# Mutating a minibinder against a D-arabinono-1,4-lactone oxidase domain protein

The target was a D-arabinono-1,4-lactone oxidase C-terminal domain-containing protein from the Terrabacteria group.

Target sequence: MHFYESEWSVPLDSLVPAVREINAFARTLGKPVTFPIEVRCAAADDIPLSTANGSDRGYIAAHVFWGTPYDEYFSGLWSIVREFEGRPHWGKVHAETAETLAPRYPEWDRFQSARCRADSEGRFTNSYLDRVLGPVG

Starting minibinder: QFEIESKDKESSRLIKLARKYAESDDDLEVIEISRDGRIAVVVLKDKDGSSTKEDILIFRKVSDGAYKFLDVLILDEGSPIIRFEFVPKQ

Computed backbone of the complex, before any changes:
Amino acid sequence: MHFYESEWSVPLDSLVPAVREINAFARTLGKPVTFPIEVRCAAADDIPLSTANGSDRGYIAAHVFWGTPYDEYFSGLWSIVREFEGRPHWGKVHAETAETLAPRYPEWDRFQSARCRADSEGRFTNSYLDRVLGPVG
Amino acid sequence: QFEIESKDKESSRLIKLARKYAESDDDLEVIEISRDGRIAVVVLKDKDGSSTKEDILIFRKVSDGAYKFLDVLILDEGSPIIRFEFVPKQ
Repeated sequence: MHFYESEWSVPLDSLVPAVREINAFARTLGKPVTFPIEVRCAAADDIPLSTANGSDRGYIAAHVFWGTPYDEYFSGLWSIVREFEGRPHWGKVHAETAETLAPRYPEWDRFQSARCRADSEGRFTNSYLDRVLGPVG
Repeated sequence: QFEIESKDKESSRLIKLARKYAESDDDLEVIEISRDGRIAVVVLKDKDGSSTKEDILIFRKVSDGAYKFLDVLILDEGSPIIRFEFVPKQ
């Protein structure tokens, strides 16, 4: 059994307010959310572009069975976590772009400068990276 | 031995503190979620384990042996659309 997954971190102080809003939103859906949302916490780290760079974070992970429409559920979830400066897990489902991600990461510019130096000719990119990081240069 | 006893004393202090924020006499369990020890989570579990409801108390360490209550996550009985499971970081 496979799932679509969307996982987000929010500042730790925002975890409970965010979960409360998600619960209230989920009660407005026409079909019930049948899988539990997973919650966890992690201490801050110093890895650029990590979901916990610079602050302690709470994590919220939602799941939908593969083949089940997720647009209404995930779109509402995304709107809520964005209000709390959410950072998506880049390997899971999200619709963020470089423009929406950049202000959420304290070391965005530092990372992009290193990326530009390491790949000045844009040889190590793909359509996903172009969306979430923008083109090199 | 001293490091082991120090952690037991710290957990006991955390349980005593968490009791102030628990609304029932349910059992409390410290779940350490951060290798750095800066975030502590205490779970209220039903004494007989018959309920799927678990309240989660979140604390931040402010100094050695001192925790500050951050917040509580209460899971509603009978909400068919949200059941949050707390998964400690591995």

Every structure and outcome here was computed, and none has been tested in the laboratory.

## Along the target's strand and neighbouring helix

The first candidate put glutamine in place of Glu85 and alanine in place of Val87. Both old residues made backbone hydrogen bonds to a target strand, and they touched target Pro36 and Glu38, respectively. The pair was predicted to weaken binding, and the starting design remained the current lead. No reliable pose emerged; alanine may have offered too little packing surface.

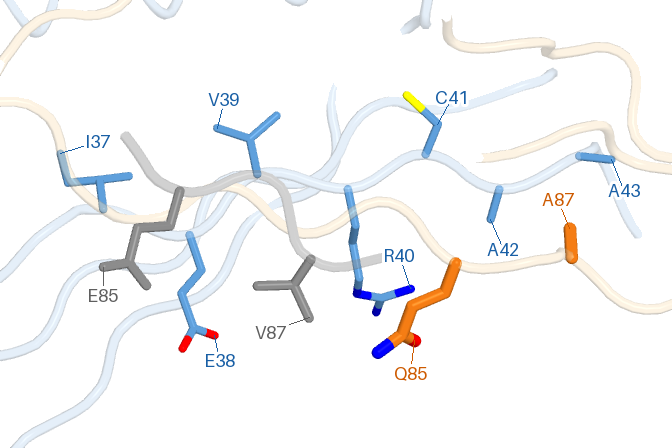
Binder Gln85 and Ala87 (orange) overlaid on the old side chains (gray) in the earlier pose, beside target Ile37 to Ala43 (blue). Each close-up shows one of several predicted models, with close polar atoms joined by dashes; the text counts only contacts that most of the models share.

Next came tyrosine in place of Arg60, which formed salt bridges with target Asp13 and Asp56, and alanine in place of Glu85, beside target Pro36. This candidate was inferior by the score. Its placement was uncertain, plausibly because neutral tyrosine could not pair with two carboxylates as arginine had.

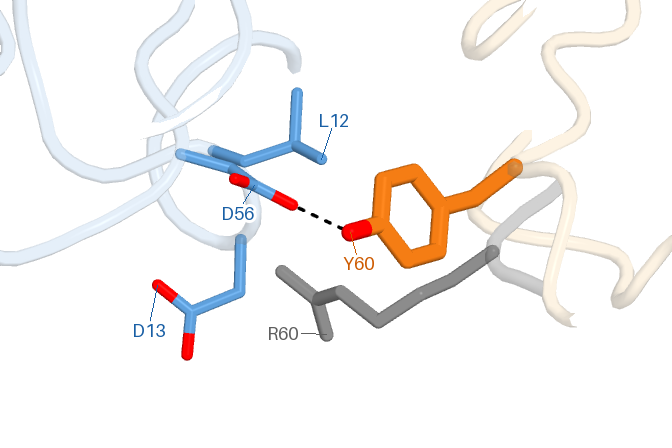
Tyrosine in place of Arg60, near target Leu12, Asp13 and Asp56.

Methionine in place of Leu73 and leucine in place of Val87 altered residues resting on target Val19 and Glu38, respectively. The modelled interface deteriorated. Both mutations preserved hydrophobicity, and without a dependable pose the cause stayed unclear.

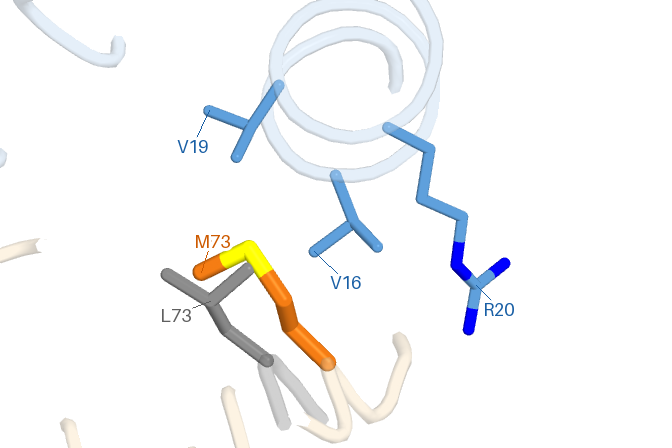
Methionine in place of Leu73, near target Val16, Val19 and Arg20.

Binder Ile39 lay against target Leu12, Cys41, Ala42, Ala43 and Asp56, and binder Leu70 also touched that leucine. Phenylalanine in place of Ile39, with lysine in place of Leu70, was predicted to impair binding severely. The binder found no convincing position. Crowding by the ring or a charge against a nonpolar surface could have been responsible.

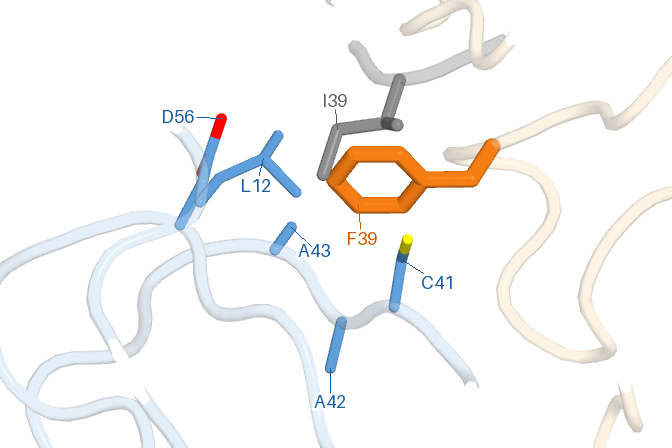
Phenylalanine in place of Ile39, near target Leu12, Cys41 and Asp56.

Valine in place of Ile33, which had no stable target contact, accompanied aspartate in place of Arg83, which touched target Pro36 and bonded to the backbone of target Ile37. The candidate was inferior by the score, its pose unresolved. Aspartate may have been repelled by nearby target Glu38.

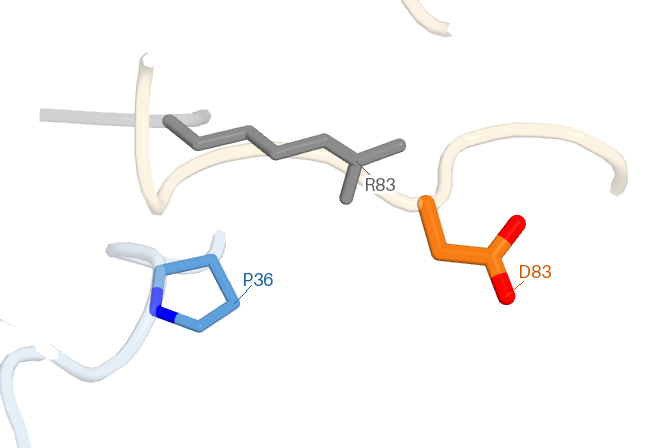
Aspartate in place of Arg83, overlaid on the earlier pose beside target Pro36.

## Around the target's Cys41

Another candidate combined lysine in place of the noncontacting Ile33 with glutamate in place of Lys89, which grazed target Arg40, Cys41 and Ala42. Predicted binding was essentially unchanged, and neither mutation was kept. The pose shifted, but neither new residue engaged the target steadily, suggesting that both positions were peripheral.

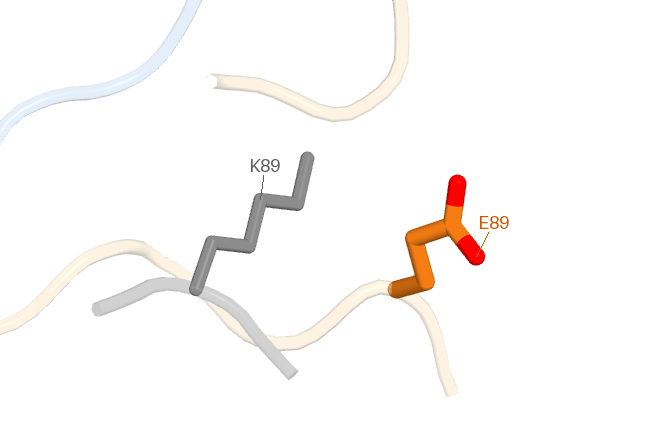
Glutamate in place of Lys89, with the old binder overlaid on the new pose and no target residue near enough to draw.

Tyrosine in place of Ile39 revisited the patch around target Leu12 and Cys41, alongside isoleucine in place of Asp71, which touched target Val16. The modelled interface deteriorated sharply, leaving no trustworthy pose. Both aromatics tried at binder position 39 had fared badly, suggesting limited room, although neither was tested alone.

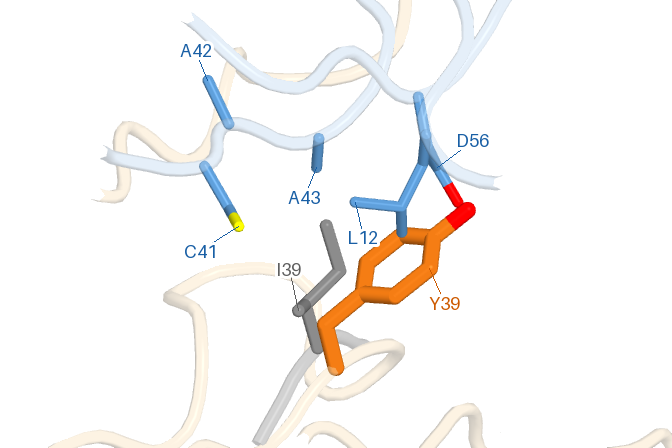
Tyrosine in place of Ile39, overlaid on the earlier pose near target Leu12, Cys41 and Asp56.

Lysine in place of Ser12 and leucine in place of Arg38 changed two residues without lasting target contacts. This candidate was superior by the score and became the current lead. Binder Lys12 made no steady contact, but Leu38 settled against target Cys41 and Ala42. The pose shifted, bringing binder Ile58 onto target Val16 while binder Ile39 lost some contacts. The new hydrophobic packing was the likelier cause, though it was not isolated.

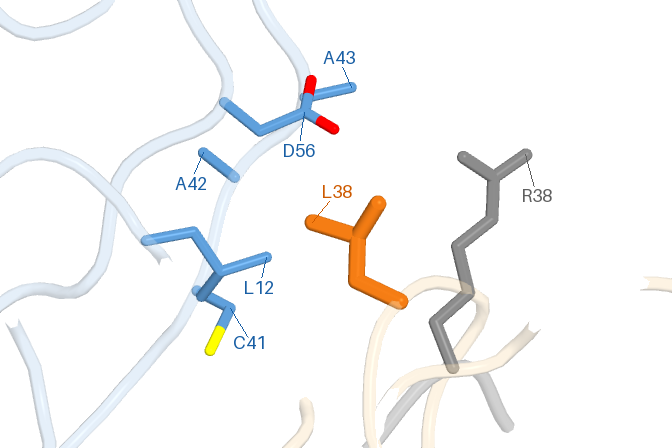
Leucine in place of Arg38, near target Leu12, Cys41 and Ala42, with the old binder overlaid on the new pose.

## The target's Val39 and the flanking patches

The new lead received aspartate in place of Gly78, which brushed target Arg27, and leucine in place of Phe84, which rested on target Val39. Binding was predicted to weaken greatly. No clear pose remained; reduced loop flexibility or loss of the aromatic ring might have explained it.

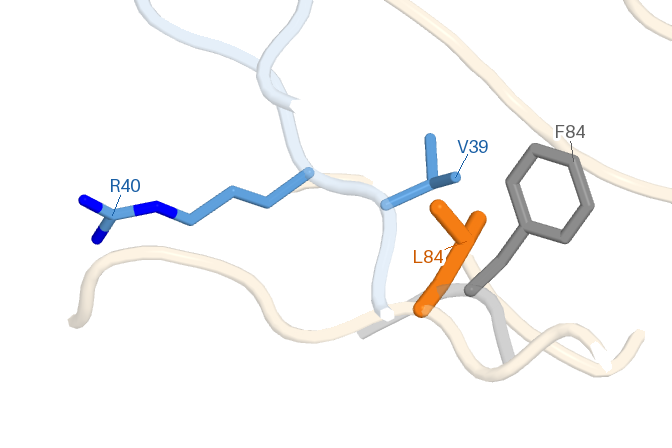
Leucine in place of Phe84, near target Val39 and Arg40.

Tryptophan in place of Ile58, which touched target Val16, came with tyrosine in place of Gly78, on the fringe of target Arg27. The modelled interface improved greatly, and both mutations joined the current lead. Binder Trp58 spanned target Leu15, Val16, Val19 and Val39, whereas Tyr78 only skimmed target Arg27. Binder Arg83 and Phe86 also gained packing along the target strand. The broad indole probably filled a hydrophobic space between helix and strand, although the tyrosine could have contributed.

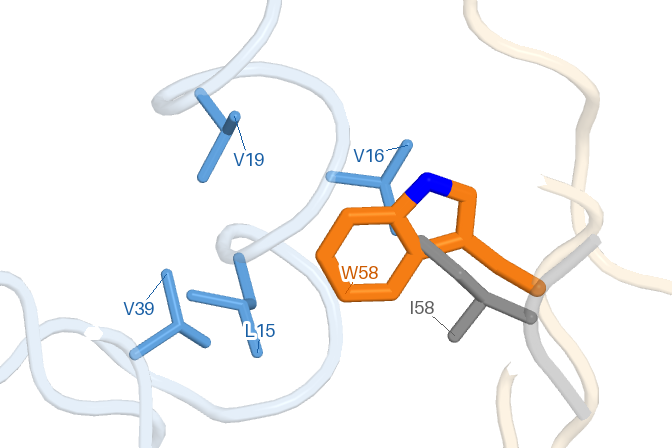
Tryptophan in place of Ile58, near target Leu15, Val16, Val19 and Val39.

Methionine in place of Asp36 and glutamine in place of Tyr78 changed residues that scarcely reached target Cys41 and Arg27, respectively. The candidate was about level by the score, so the lead stood. Binder Met36 packed against target Val39 and Cys41, but binder Arg83 and Phe86 lost contacts, perhaps cancelling the gain.

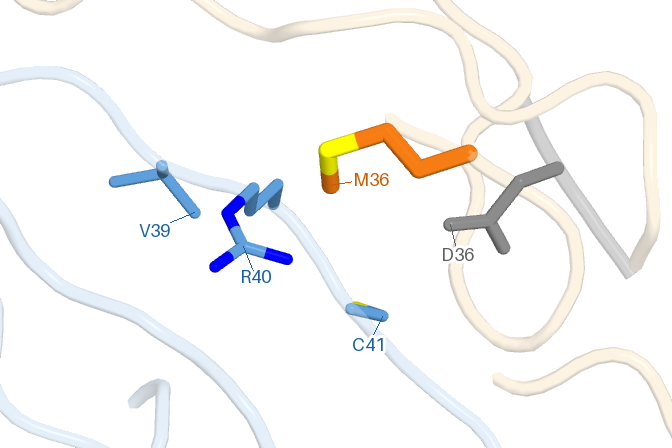
Methionine in place of Asp36, near target Val39, Arg40 and Cys41.

Tyrosine in place of Asp36, at the edge of target Cys41, was paired with isoleucine in place of Leu38, which by then touched target Leu12, Cys41, Ala42 and Asp56. Together they were predicted to impair binding markedly. The tyrosine added no firm contact, and the isoleucine let go of target Cys41 and Ala42. Branching closer to the backbone may have suited this patch poorly.

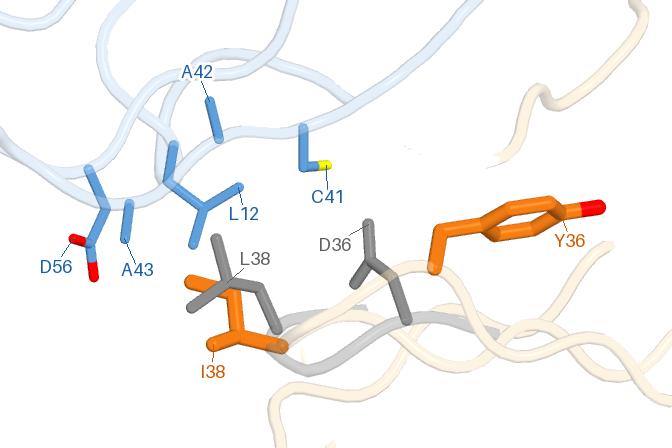
Isoleucine in place of Leu38 and tyrosine in place of Asp36, near target Leu12, Cys41 and Ala42.

## From the target's Asn23 across to its strand

Binder Leu75 leaned on target Asn23, while binder Pro80 nestled among target Asn23, Ala26, Val33 and Ile37. With phenylalanine in place of each, the candidate was far inferior by the score. Binder Phe75 kept its contact, and Phe80 exchanged target Ala26 for Ile22. These contacts did not explain the drop, but losing proline's rigidity may have loosened the loop.

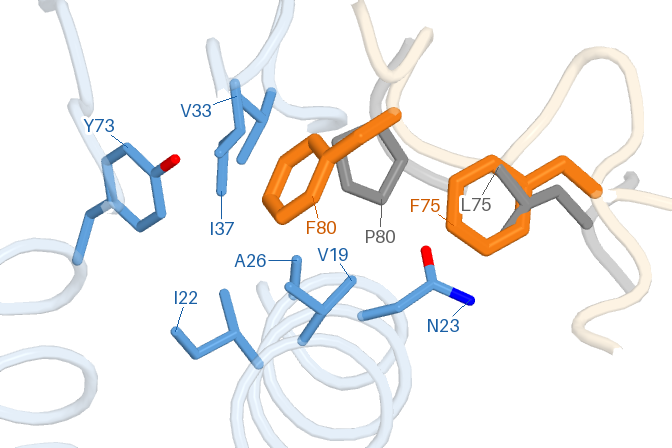
Phenylalanine in place of both Pro80 and Leu75, near target Ile22, Asn23, Ala26 and Val33.

Phenylalanine in place of Pro80, in that same niche, was also tried with isoleucine in place of Trp58, which bridged the target's helix and strand. Predicted binding weakened substantially. Binder Ile58 reached only target Val16, while Phe80 added target Ile22 and Tyr73. Either mutation could have done the damage, and the extra contacts did not rescue the pair.

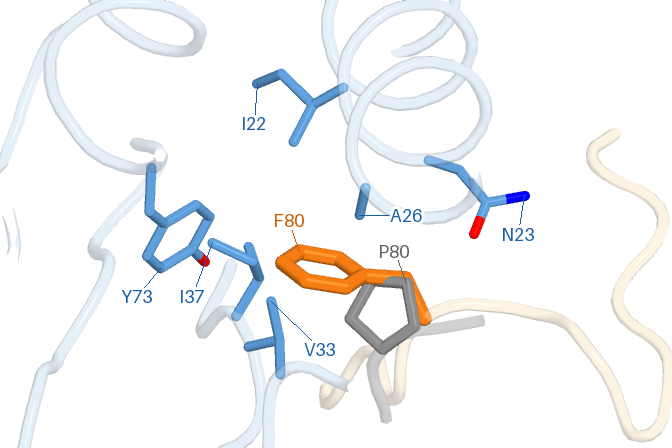
Phenylalanine in place of Pro80, near target Ile22, Asn23, Val33 and Tyr73.

Alanine in place of Val72, whose backbone bonded to target Arg20, accompanied phenylalanine in place of Leu75, beside target Asn23. The modelled interface deteriorated badly. The backbone bond survived, but binder Phe75 had no steady contact, Trp58 lost target Val19, and Asp76 lost its salt bridge to target Arg27. Changing side-chain sizes along this binder strand may have disturbed its neighbours.

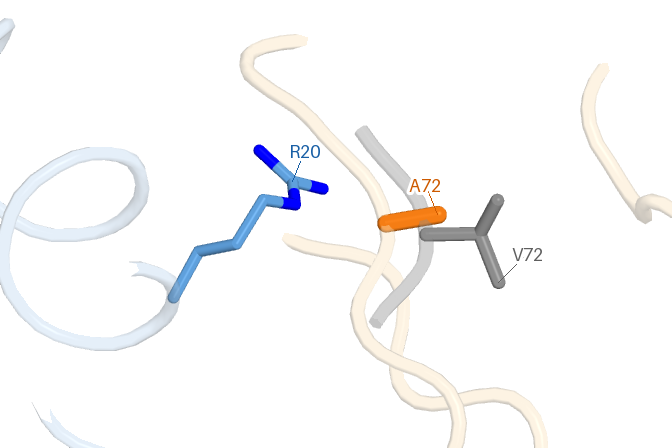
Alanine in place of Val72, near target Arg20.

Isoleucine in place of Leu38, on the patch around target Leu12 and Cys41, was combined with leucine in place of Phe84, on target Val39. The pair was predicted to impair binding. This time the isoleucine held target Cys41, Ala42 and Ala43 but lost Leu12 and Asp56, again suggesting that it could not cover what leucine had. Binder Leu84 kept its contact, though Trp58 and Phe86 lost packing.

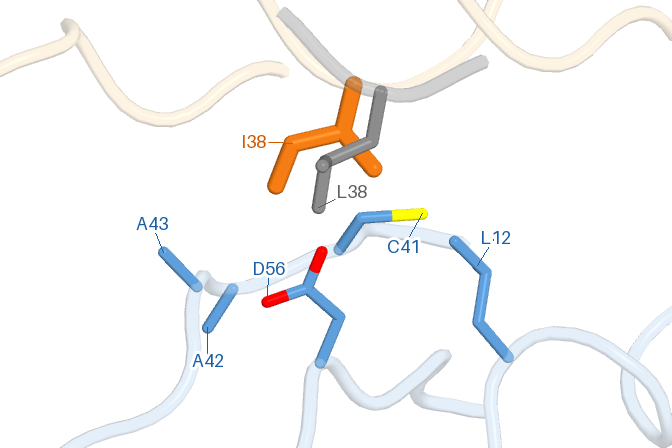
Isoleucine in place of Leu38, near target Leu12, Cys41, Ala43 and Asp56.

Valine in place of Ser79, which hydrogen-bonded to target Asn23, came with tyrosine in place of Phe84, against target Val39. By the score, this candidate was much inferior. Binder Val79 touched target Arg27 instead, and Tyr84 only grazed target Val19 and Val39. Removing a bonding hydroxyl and adding one at a nonpolar site may both have been costly.

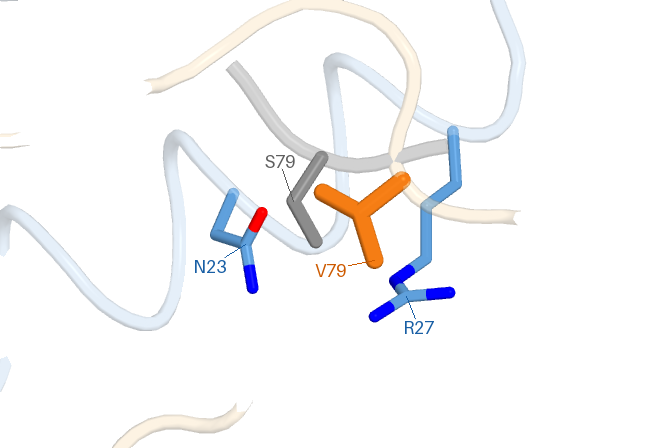
Valine in place of Ser79, near target Asn23 and Arg27.

Glutamate in place of Ser79 and phenylalanine in place of Pro80 changed two loop residues that held target Asn23. Binding was predicted to weaken sharply. In a shifted pose, binder Glu79 hardly reached target Arg27, Phe80 retained only target Asn23, and Ile81 lost its backbone bond to target Ile37. The loop had probably lost its fitting shape.

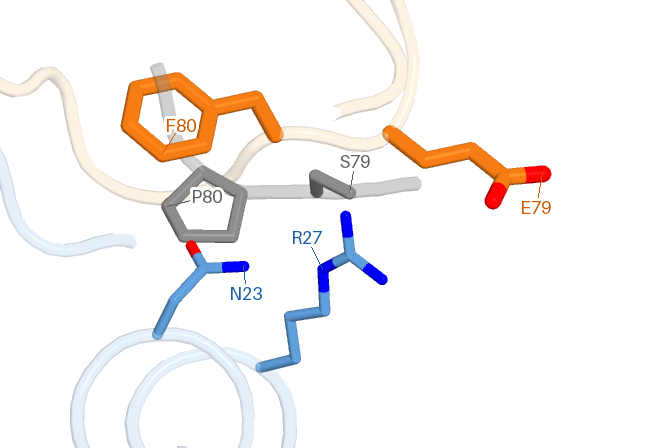
Phenylalanine in place of Pro80 and glutamate in place of Ser79, near target Asn23 and Arg27, with the old binder overlaid on the new pose.

## The whole interface

The best design carried lysine in place of Ser12, leucine in place of Arg38, tryptophan in place of Ile58 and tyrosine in place of Gly78. It was far superior to the start by the score, with a confidently modelled interface.

Final sequence: QFEIESKDKESKRLIKLARKYAESDDDLEVIEISRDGLIAVVVLKDKDGSSTKEDILWFRKVSDGAYKFLDVLILDEYSPIIRFEFVPKQ

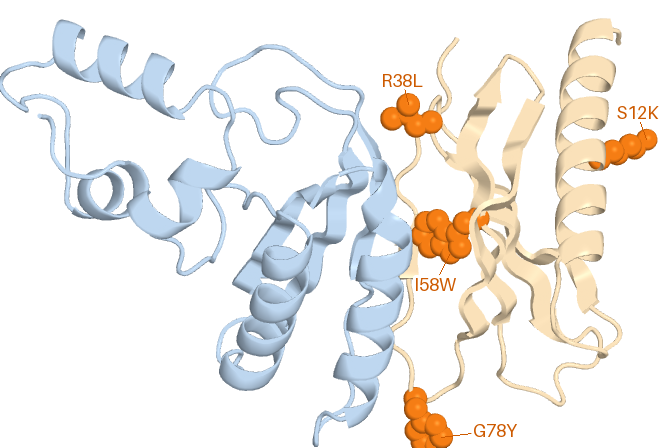
The final complex, with the target pale blue, the binder pale orange and the mutated side chains as orange spheres.

The predictions favoured closely fitted hydrophobic residues on the binder: tryptophan at 58 between the target's helix and strand, leucine at 38 and isoleucine at 39 against target Leu12 and Cys41, and phenylalanine at 84 on target Val39. Binder residues 81, 83 and 85 supplied backbone pairing with the target strand, while Leu75, Ser79 and Pro80 fitted around target Asn23. Complementary charges completed the interface, with binder Arg60 facing target Asp13 and Asp56, and binder Asp71, Asp76 and Arg83 facing target Arg20, Arg27 and Glu38, respectively.

Because the mutations came in pairs, each individual preference remained an inference. Within that limit, the predictions favoured keeping the binder's arginines at 60 and 83 and its serine at 79, and avoiding aromatics at 39, 75 and 80, isoleucine at 38, and leucine or tyrosine at 84.